# Designing an antibody Fv against a RING-type E3 ubiquitin transferase

The target is a RING-type E3 ubiquitin transferase from Pentapetalae.

Target sequence: MVPASTEAIVSLPKKKEDGDEIESCSVCLEELPVGAVVSTLPCSHVFHSDCILKWLNKSHYCPICRFEMPIDE

Starting Fv, numbered sequentially along each chain: VH: EVQLVESGGGLVQPGGSLRLSCVASGFTFSDFEMNWVRQAPGKGLEWLSYIHKSGGTAYYADSVKGRFTISRDNAKNSMYLQMNSLRAEDTAVYYCVRFQSSSPSGSGDPLFVSWGQGTLVTVSS VL: DIVMTQSPLSLPVTPGEPASISCRSSQSLLMAGYNQLDWYLQKPGQSPQLLIYLASRRASGVPDRFSGSGSGTDFTLKISRVEAEDVGVYYCMQVADDITFGQGTRLEIK

Folding the sequences together gives this model.
Amino acid sequence: MVPASTEAIVSLPKKKEDGDEIESCSVCLEELPVGAVVSTLPCSHVFHSDCILKWLNKSHYCPICRFEMPIDE
Amino acid sequence: EVQLVESGGGLVQPGGSLRLSCVASGFTFSDFEMNWVRQAPGKGLEWLSYIHKSGGTAYYADSVKGRFTISRDNAKNSMYLQMNSLRAEDTAVYYCVRFQSSSPSGSGDPLFVSWGQGTLVTVSS
Amino acid sequence: DIVMTQSPLSLPVTPGEPASISCRSSQSLLMAGYNQLDWYLQKPGQSPQLLIYLASRRASGVPDRFSGSGSGTDFTLKISRVEAEDVGVYYCMQVADDITFGQGTRLEIK
Repeated sequence: MVPASTEAIVSLPKKKEDGDEIESCSVCLEELPVGAVVSTLPCSHVFHSDCILKWLNKSHYCPICRFEMPIDE
Repeated sequence: EVQLVESGGGLVQPGGSLRLSCVASGFTFSDFEMNWVRQAPGKGLEWLSYIHKSGGTAYYADSVKGRFTISRDNAKNSMYLQMNSLRAEDTAVYYCVRFQSSSPSGSGDPLFVSWGQGTLVTVSS
Repeated sequence: DIVMTQSPLSLPVTPGEPASISCRSSQSLLMAGYNQLDWYLQKPGQSPQLLIYLASRRASGVPDRFSGSGSGTDFTLKISRVEAEDVGVYYCMQVADDITFGQGTRLEIK
């Protein structure tokens, strides 16, 4: 497996969830309550920040659409 | 239309070498990682090698590590497999493969996977 | 490496009957809530074609008689009514840790 680059991971946009709906993190399968910290990949898919960080340290692909994140070379 | 065309296969003696080529068209080749997959006659699929879109990072299956070298030339829309120290068990059809999605949006579009038609390598004494 | 094991390896089917193919992985393929498991069909004389991705999503142009299910380590491809054009070898492929394929299941009309 090829992880995403450190710069790509640390540069992911983060924000607190502010919607009226409870969303679930597709990595940890837990709900994303209002105020949860989420990260958005360049392909626009949204994940709980801790869950996507764990994944991107192992793989550089979006888990949903397999969009290719930068790698360290 | 996406096309991947392999060439360079043929008959070679054990211990010999061959260089395979894959020429890509119908997409921006330099945006995509590329792979080699082989299939021995009457057998299953075996992933062999990966190369990053930059050409700077490559991975190999244990069965070919140290003997095969993947490379690419993005200016020529081409990928290569240098095969050295060939063995009878390397006899196979070799495929050039693009496995990843090209979608830049989060729309959930299907993966755009493309396989070439393959080139036959026969290693026989 | 993640080992992929398919069953059965040979599957003779009467036209119009259902078929079911199993694929098991040595490790969970569930990553980010999505199973990193794809199904391919290689028809006679052709290159492999993608049928199913993320365990259950049909690729473009794939008939709805094909369906995928399962999660984690156990996955199933089902064909609700086998047609003559479905003949070939079916492979599962994992992309959760590098790339590995199952051994293939050869579907034949009997």

All structures and binding effects here are computed estimates that still need testing at the bench.

## The light-chain loops

In silico, the L:Arg57 to Asn variant's affinity is on par with the starting design. (H: and L: mark the binder's heavy and light chains; unprefixed residues are the target's.) This CDR-L2 arginine only grazes Ile64, and Asn makes no lasting contact, so little seems to be at stake. The start remains the working design.

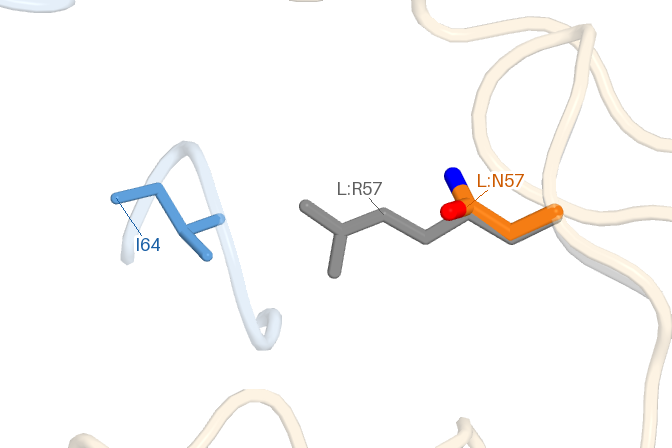
L:Arg57 to Asn near Ile64, with the old side chain gray, the new one orange and target residues blue. Each close-up shows one of several predicted models, with close polar atoms joined by dashes; some don't hold up in repeat predictions, and the text doesn't count them.

Introduce L:Leu54 to Phe with L:Val95 to Ile and you get a decline in predicted binding. L:Leu54 in CDR-L2 rests against Ile64, while L:Val95 in CDR-L3 just brushes Arg66. The variant cannot be placed reliably. Disturbing the snug aliphatic pairing with Ile64 is one possibility, but either substitution could be responsible.

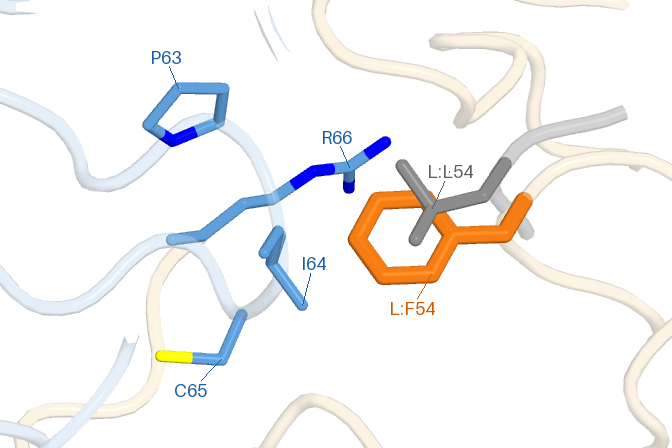
L:Leu54 to Phe beside Pro63, Ile64, Cys65 and Arg66.

For L:Leu30 to Val with L:Asp97 to Ser, the prediction is a neutral change. L:Leu30 in CDR-L1 gives up a faint contact with Leu29, and the shorter Ser in CDR-L3 only skims Met1, where Asp lay against it. Both contacts look dispensable, and the working design stays.

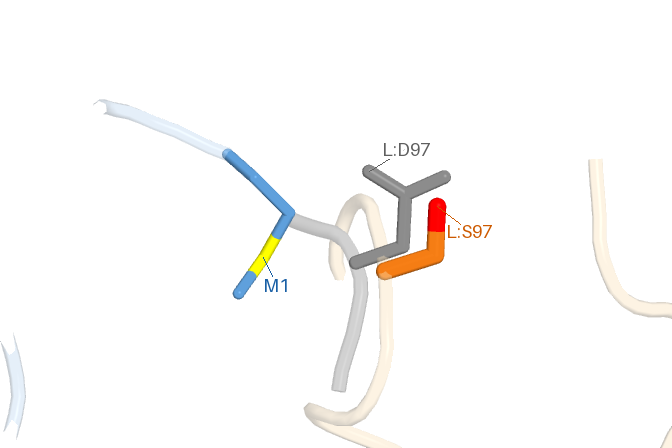
L:Asp97 to Ser next to Met1.

With L:Gln36 to Asp, modelled affinity decreases relative to the working design. This CDR-L1 glutamine hydrogen-bonds to the Pro63 backbone, and the variant has no dependable pose. A proline backbone can only accept hydrogen bonds, so the likely problem is that Asp, shorter and negatively charged, has no side-chain donor to offer.

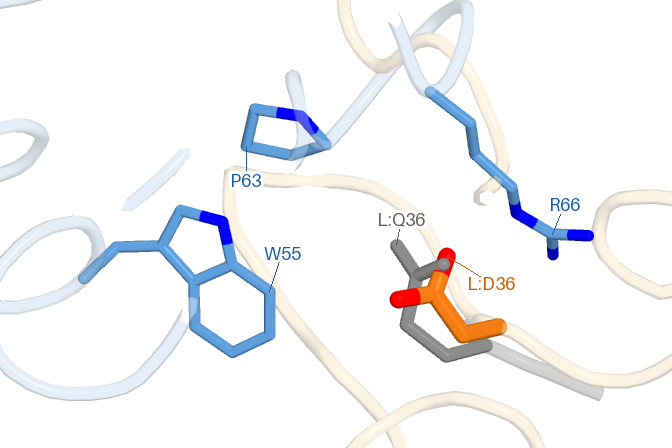
L:Gln36 to Asp, overlaid on the earlier pose, with Trp55, Pro63 and Arg66.

## CDR-H3 and CDR-L2

In silico, the variant combining H:Ser101 to Arg and L:Leu54 to Val loses affinity. H:Ser101 in CDR-H3 lightly touches Cys65 and Arg66, and L:Leu54 sits on Ile64. Again no trustworthy pose emerges. A long cation could crowd or repel Arg66, and Val may fall short of Ile64, but the effects cannot be separated.

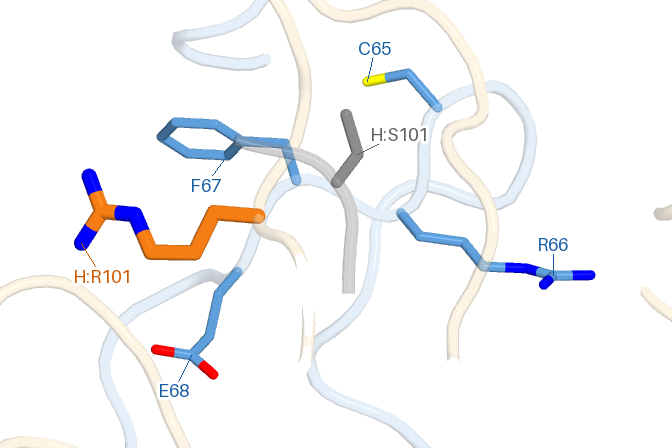
H:Ser101 to Arg, overlaid on the earlier pose, with Cys65, Arg66, Phe67 and Glu68.

Introduce H:Gly108 to Asn with L:Arg57 to Asn and you get no shift in predicted binding. Glancing contacts with His45 and Ile64, respectively, disappear, and neither Asn finds a stable partner. Both positions appear peripheral, and neither substitution is kept.

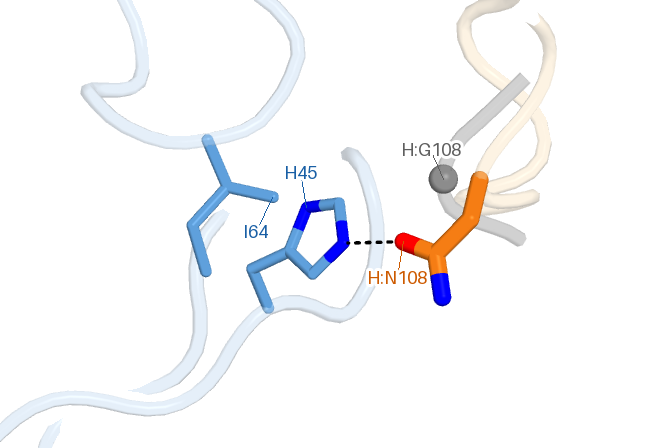
H:Gly108 to Asn, shown with His45 and Ile64.

## The heavy-chain loops around Glu68

H:Asp31 to Arg with H:Tyr50 to Phe comes out as a predicted setback. H:Asp31 in CDR-H1 is at the edge of Glu68, and H:Tyr50 in CDR-H2 leans on Val2. Arg might seem a natural partner for Glu68, but the variant's pose is too uncertain to show that, or to say whether the lost tyrosine hydroxyl matters.

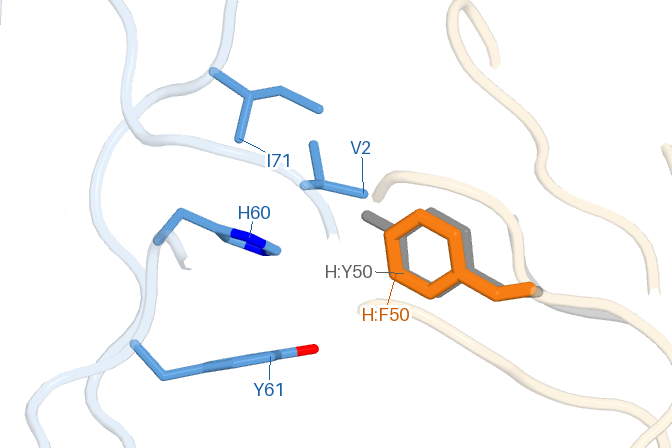
H:Tyr50 to Phe among Val2, His60, Tyr61 and Ile71.

With H:Glu33 to Ser and H:Ser102 to Ala, computed affinity increases, and this becomes the working design. H:Glu33 in CDR-H1 hydrogen-bonds to His60 and Tyr61, but also holds its negative charge close to Glu68. Ser gives up those bonds and instead bonds to Glu68 through both backbone and side chain. H:Ala102 in CDR-H3 lightly touches Phe67, where Ser had no consistent contact. Elsewhere, L:Tyr34 gains packing on Phe47 and L:Ala32 leaves Val27. Relief of charge repulsion is a plausible explanation, though neither substitution is tested alone.

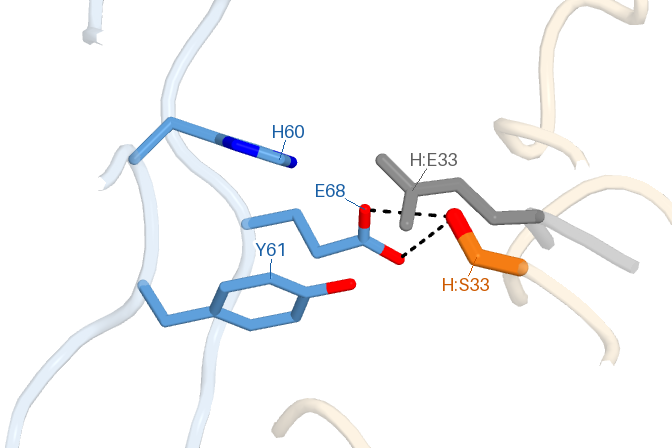
H:Glu33 to Ser with His60, Tyr61 and Glu68.

In silico, affinity falls sharply for H:His52 to Glu with H:Ala102 to Val. Glu in CDR-H2 still lies against Ile71, as His does, and Val contacts Phe67 more fully than Ala. However, H:Thr57 loses its packing on Ile71 and its side-chain hydrogen bond to Glu73, and the CDR-L1 contacts rearrange. The new carboxylate may be unwelcome near Glu68 and Glu73, or branched Val may displace its loop.

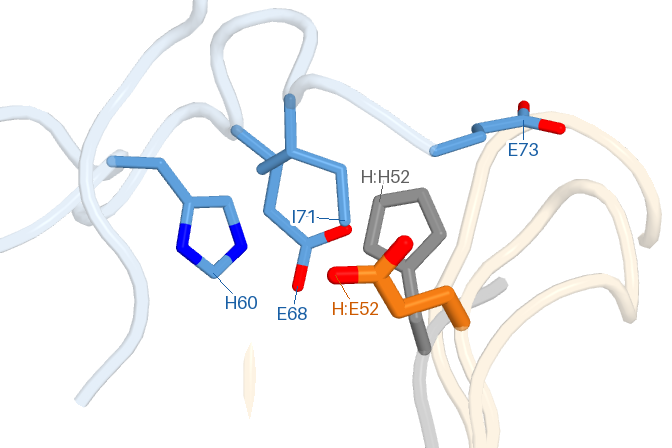
H:His52 to Glu with His60, Glu68, Ile71 and Glu73.

Introduce H:Lys53 to Arg with L:Leu30 to Gly and predicted binding declines. Arg in CDR-H2 forms a salt bridge with Glu68, which Lys hardly reaches, while Gly drops a marginal contact with Ser26. These contacts don't explain the loss, though glycine might loosen CDR-L1.

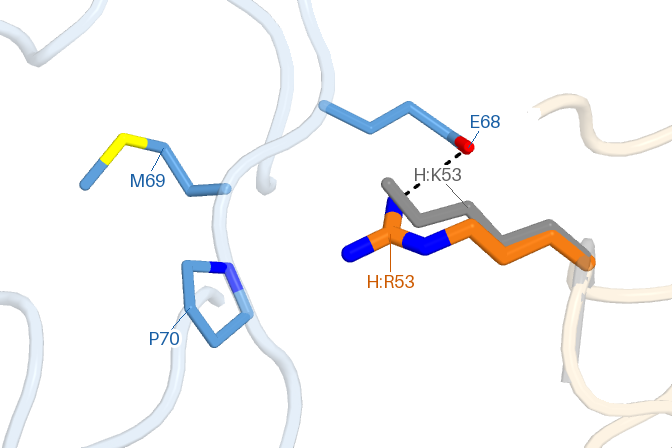
H:Lys53 to Arg near Glu68, Met69 and Pro70.

## CDR-H3 and CDR-L3 around Arg66

H:Gln100 to Asn with H:Ala102 to Gly is a predicted setback. Asn, like Gln, only brushes Arg66. Gly trades the light Phe67 contact for a main-chain hydrogen bond with Cys65, and L:Ala32 comes off Phe47. Extra CDR-H3 flexibility could be the cost, but the contacts give no clear answer.

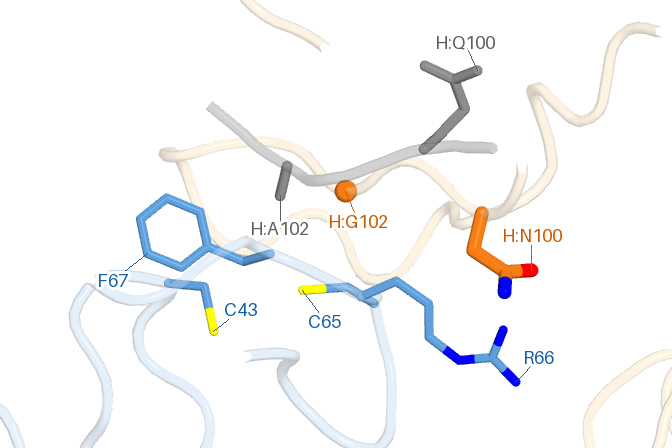
H:Gln100 to Asn and H:Ala102 to Gly with Cys43, Cys65, Arg66 and Phe67.

With L:Val95 to Phe alone, modelled affinity increases, giving a new working design. Val scarcely reaches Met1 and Arg66, whereas Phe packs against Tyr61 and Arg66. CDR-H3 also gains contacts: the H:Phe99 backbone bonds to Arg66, the H:Gly106 backbone bonds to His45, and H:Leu111 meets Cys65. A flat aromatic ring suits both tyrosine and arginine, and probably fills space that Val leaves open. The earlier Ile offered no such ring, although it came with another substitution.

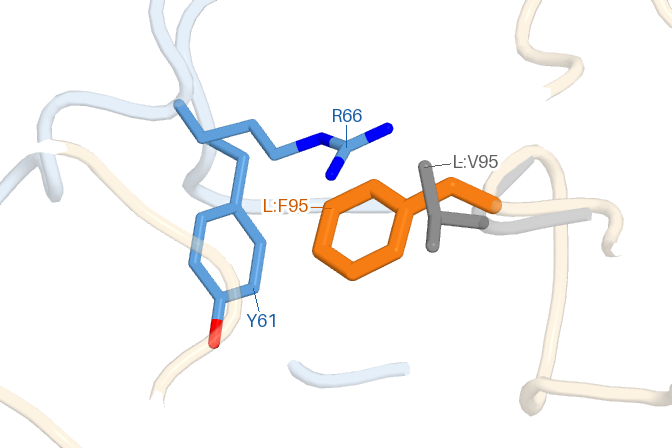
L:Val95 to Phe with Tyr61 and Arg66.

In silico, H:Gln100 to Arg with H:Phe112 to Leu improves affinity again, and both are carried forward. In the design they modify, H:Gln100 lies against Arg66 and hydrogen-bonds to Glu68. Arg keeps the Arg66 packing despite the like charge, and bonds to the Ile64 backbone instead, a job suited to a long donor. Neither Phe nor Leu at H:112 holds a target contact. H:Tyr50 switches its hydrogen bond from His60 to Tyr61 and H:Tyr59 gains Met1, while the H:Phe99 and H:Gly106 bonds go. Arg is the more visible contributor, but Leu could act indirectly.

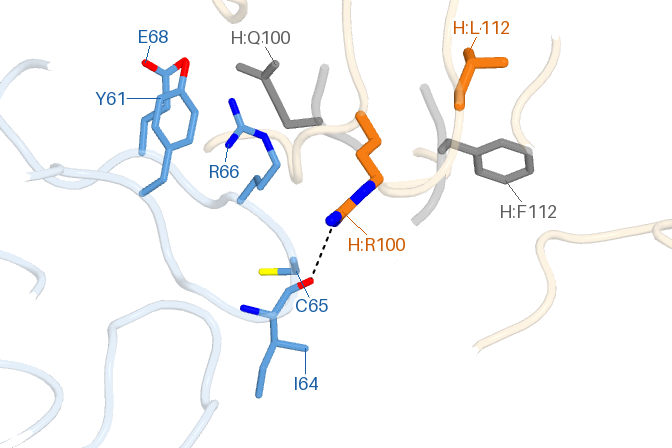
H:Gln100 to Arg and H:Phe112 to Leu with Tyr61, Ile64, Cys65, Arg66 and Glu68.

Introduce H:Arg100 to Met with H:Ser101 to Asp and you get weaker predicted binding. Met lies against Tyr61, Arg66 and Glu68 but cannot donate the bond to Ile64. Asp loses Ser's packing on Arg66 and its bond to that residue's backbone, and takes over the main-chain bond to Cys65 from H:Ala102. H:Tyr50 swings back from Tyr61 to His60. The added nonpolar contact apparently fails to make up for the lost hydrogen bonds.

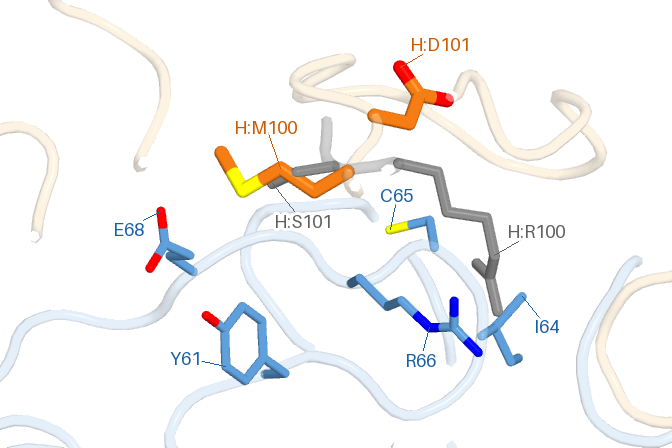
H:Arg100 to Met and H:Ser101 to Asp with Tyr61, Ile64, Cys65, Arg66 and Glu68.

## The light chain around Phe47 and Pro63

For L:Ala32 to Asn with L:Ala96 to Ser, the prediction is a large setback. L:Ala32 nestles against Cys51, Ile52 and Pro63. Asn keeps these, adds Phe47 and bonds to the Ile52 backbone, while Ser in CDR-L3 skims Met1 and Trp55 just as Ala does. Meanwhile L:Tyr34 loses Pro63, and H:His52 loses its bond to Glu73. Burying a larger, polar amide in this hydrophobic patch may cost more than its contacts return.

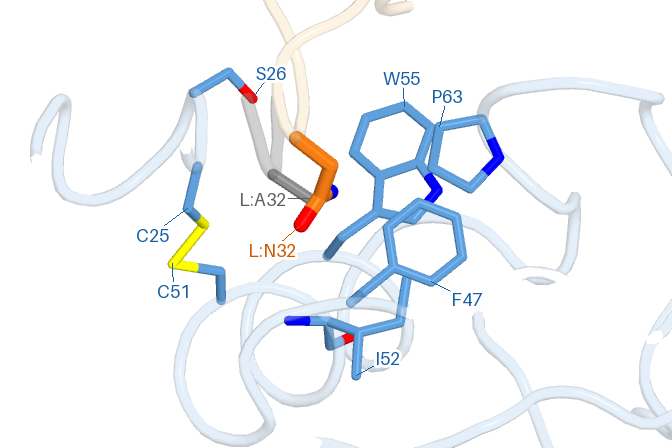
L:Ala32 to Asn among Cys25, Ser26, Phe47, Cys51, Ile52, Trp55 and Pro63.

With L:Tyr34 to Arg and L:Leu54 to Gly, computed affinity decreases. The L:Tyr34 ring covers Val27, Phe47, Pro63 and Ile64. Arg keeps Pro63 and Ile64 and bonds to the Val27 backbone, but gives up the other packing, and Gly no longer reaches Ile64. The H:His52 bond to Glu73 and the H:Ser101 packing on Arg66 also go. Reduced hydrophobic cover is a likely cause, from either substitution or both.

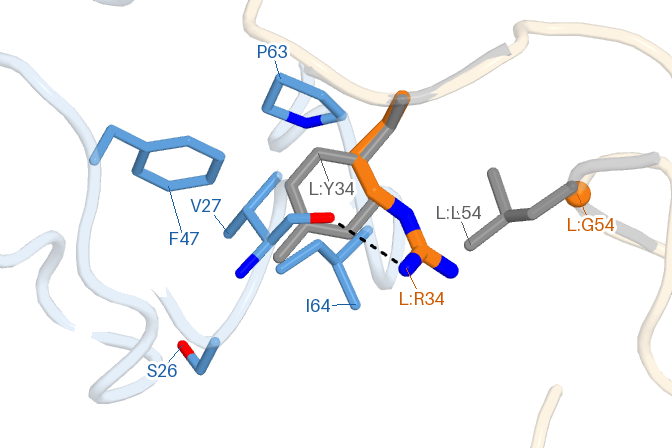
L:Tyr34 to Arg and L:Leu54 to Gly with Ser26, Val27, Phe47, Pro63 and Ile64.

## The interface as a whole

The best design carries H:Glu33 to Ser, H:Gln100 to Arg, H:Ser102 to Ala, H:Phe112 to Leu and L:Val95 to Phe. It is predicted to bind far better than the start, with a confidently modelled interface.

Its sequence: VH: EVQLVESGGGLVQPGGSLRLSCVASGFTFSDFSMNWVRQAPGKGLEWLSYIHKSGGTAYYADSVKGRFTISRDNAKNSMYLQMNSLRAEDTAVYYCVRFRSASPSGSGDPLLVSWGQGTLVTVSS VL: DIVMTQSPLSLPVTPGEPASISCRSSQSLLMAGYNQLDWYLQKPGQSPQLLIYLASRRASGVPDRFSGSGSGTDFTLKISRVEAEDVGVYYCMQFADDITFGQGTRLEIK

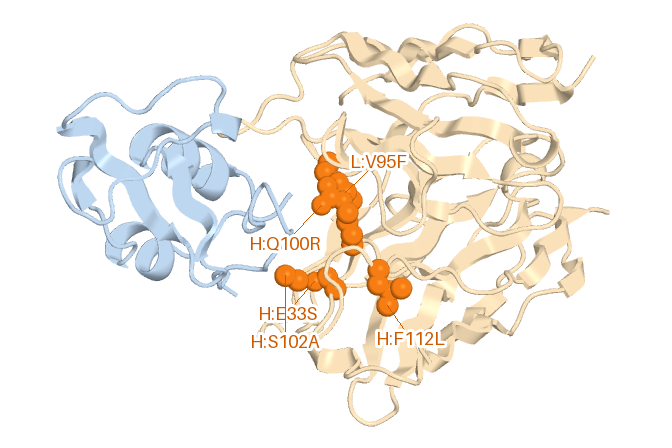
The whole final complex, target pale blue and binder pale orange, with side chains that differ from the start as orange spheres.

On the hydrophobic patch spanning Val27, Phe47, Ile52, Trp55, Pro63 and Ile64, the predictions favor nonpolar cover: small L:Ala32, aromatic L:Tyr34, and L:Met31 and L:Leu54 alongside. Every design that replaces L:Leu54 fares worse, though always with a second substitution present.

Along Pro63 to Arg66, they favor hydrogen-bond donors to the target's backbone, supplied by L:Gln36, H:Arg100, H:Ser101 and the main chain of small H:Ala102, plus an aromatic L:Phe95 against Arg66. The evidence is cleanest for L:36 and L:95, each changed alone.

Around acidic Glu68 and Glu73, they favor polar partners without negative charge: H:Ser33, H:Tyr50, H:His52 and H:Ser54. Peripheral L:57, L:97 and H:108 tolerate the substitutions tried.

The models argue against carboxylates facing Glu68, Glu73 or the Pro63 carbonyl, and against polar bulk in the hydrophobic patch. They also caution against judging a substitution by a new hydrogen bond or salt bridge, since several designs gain one and still lose predicted affinity.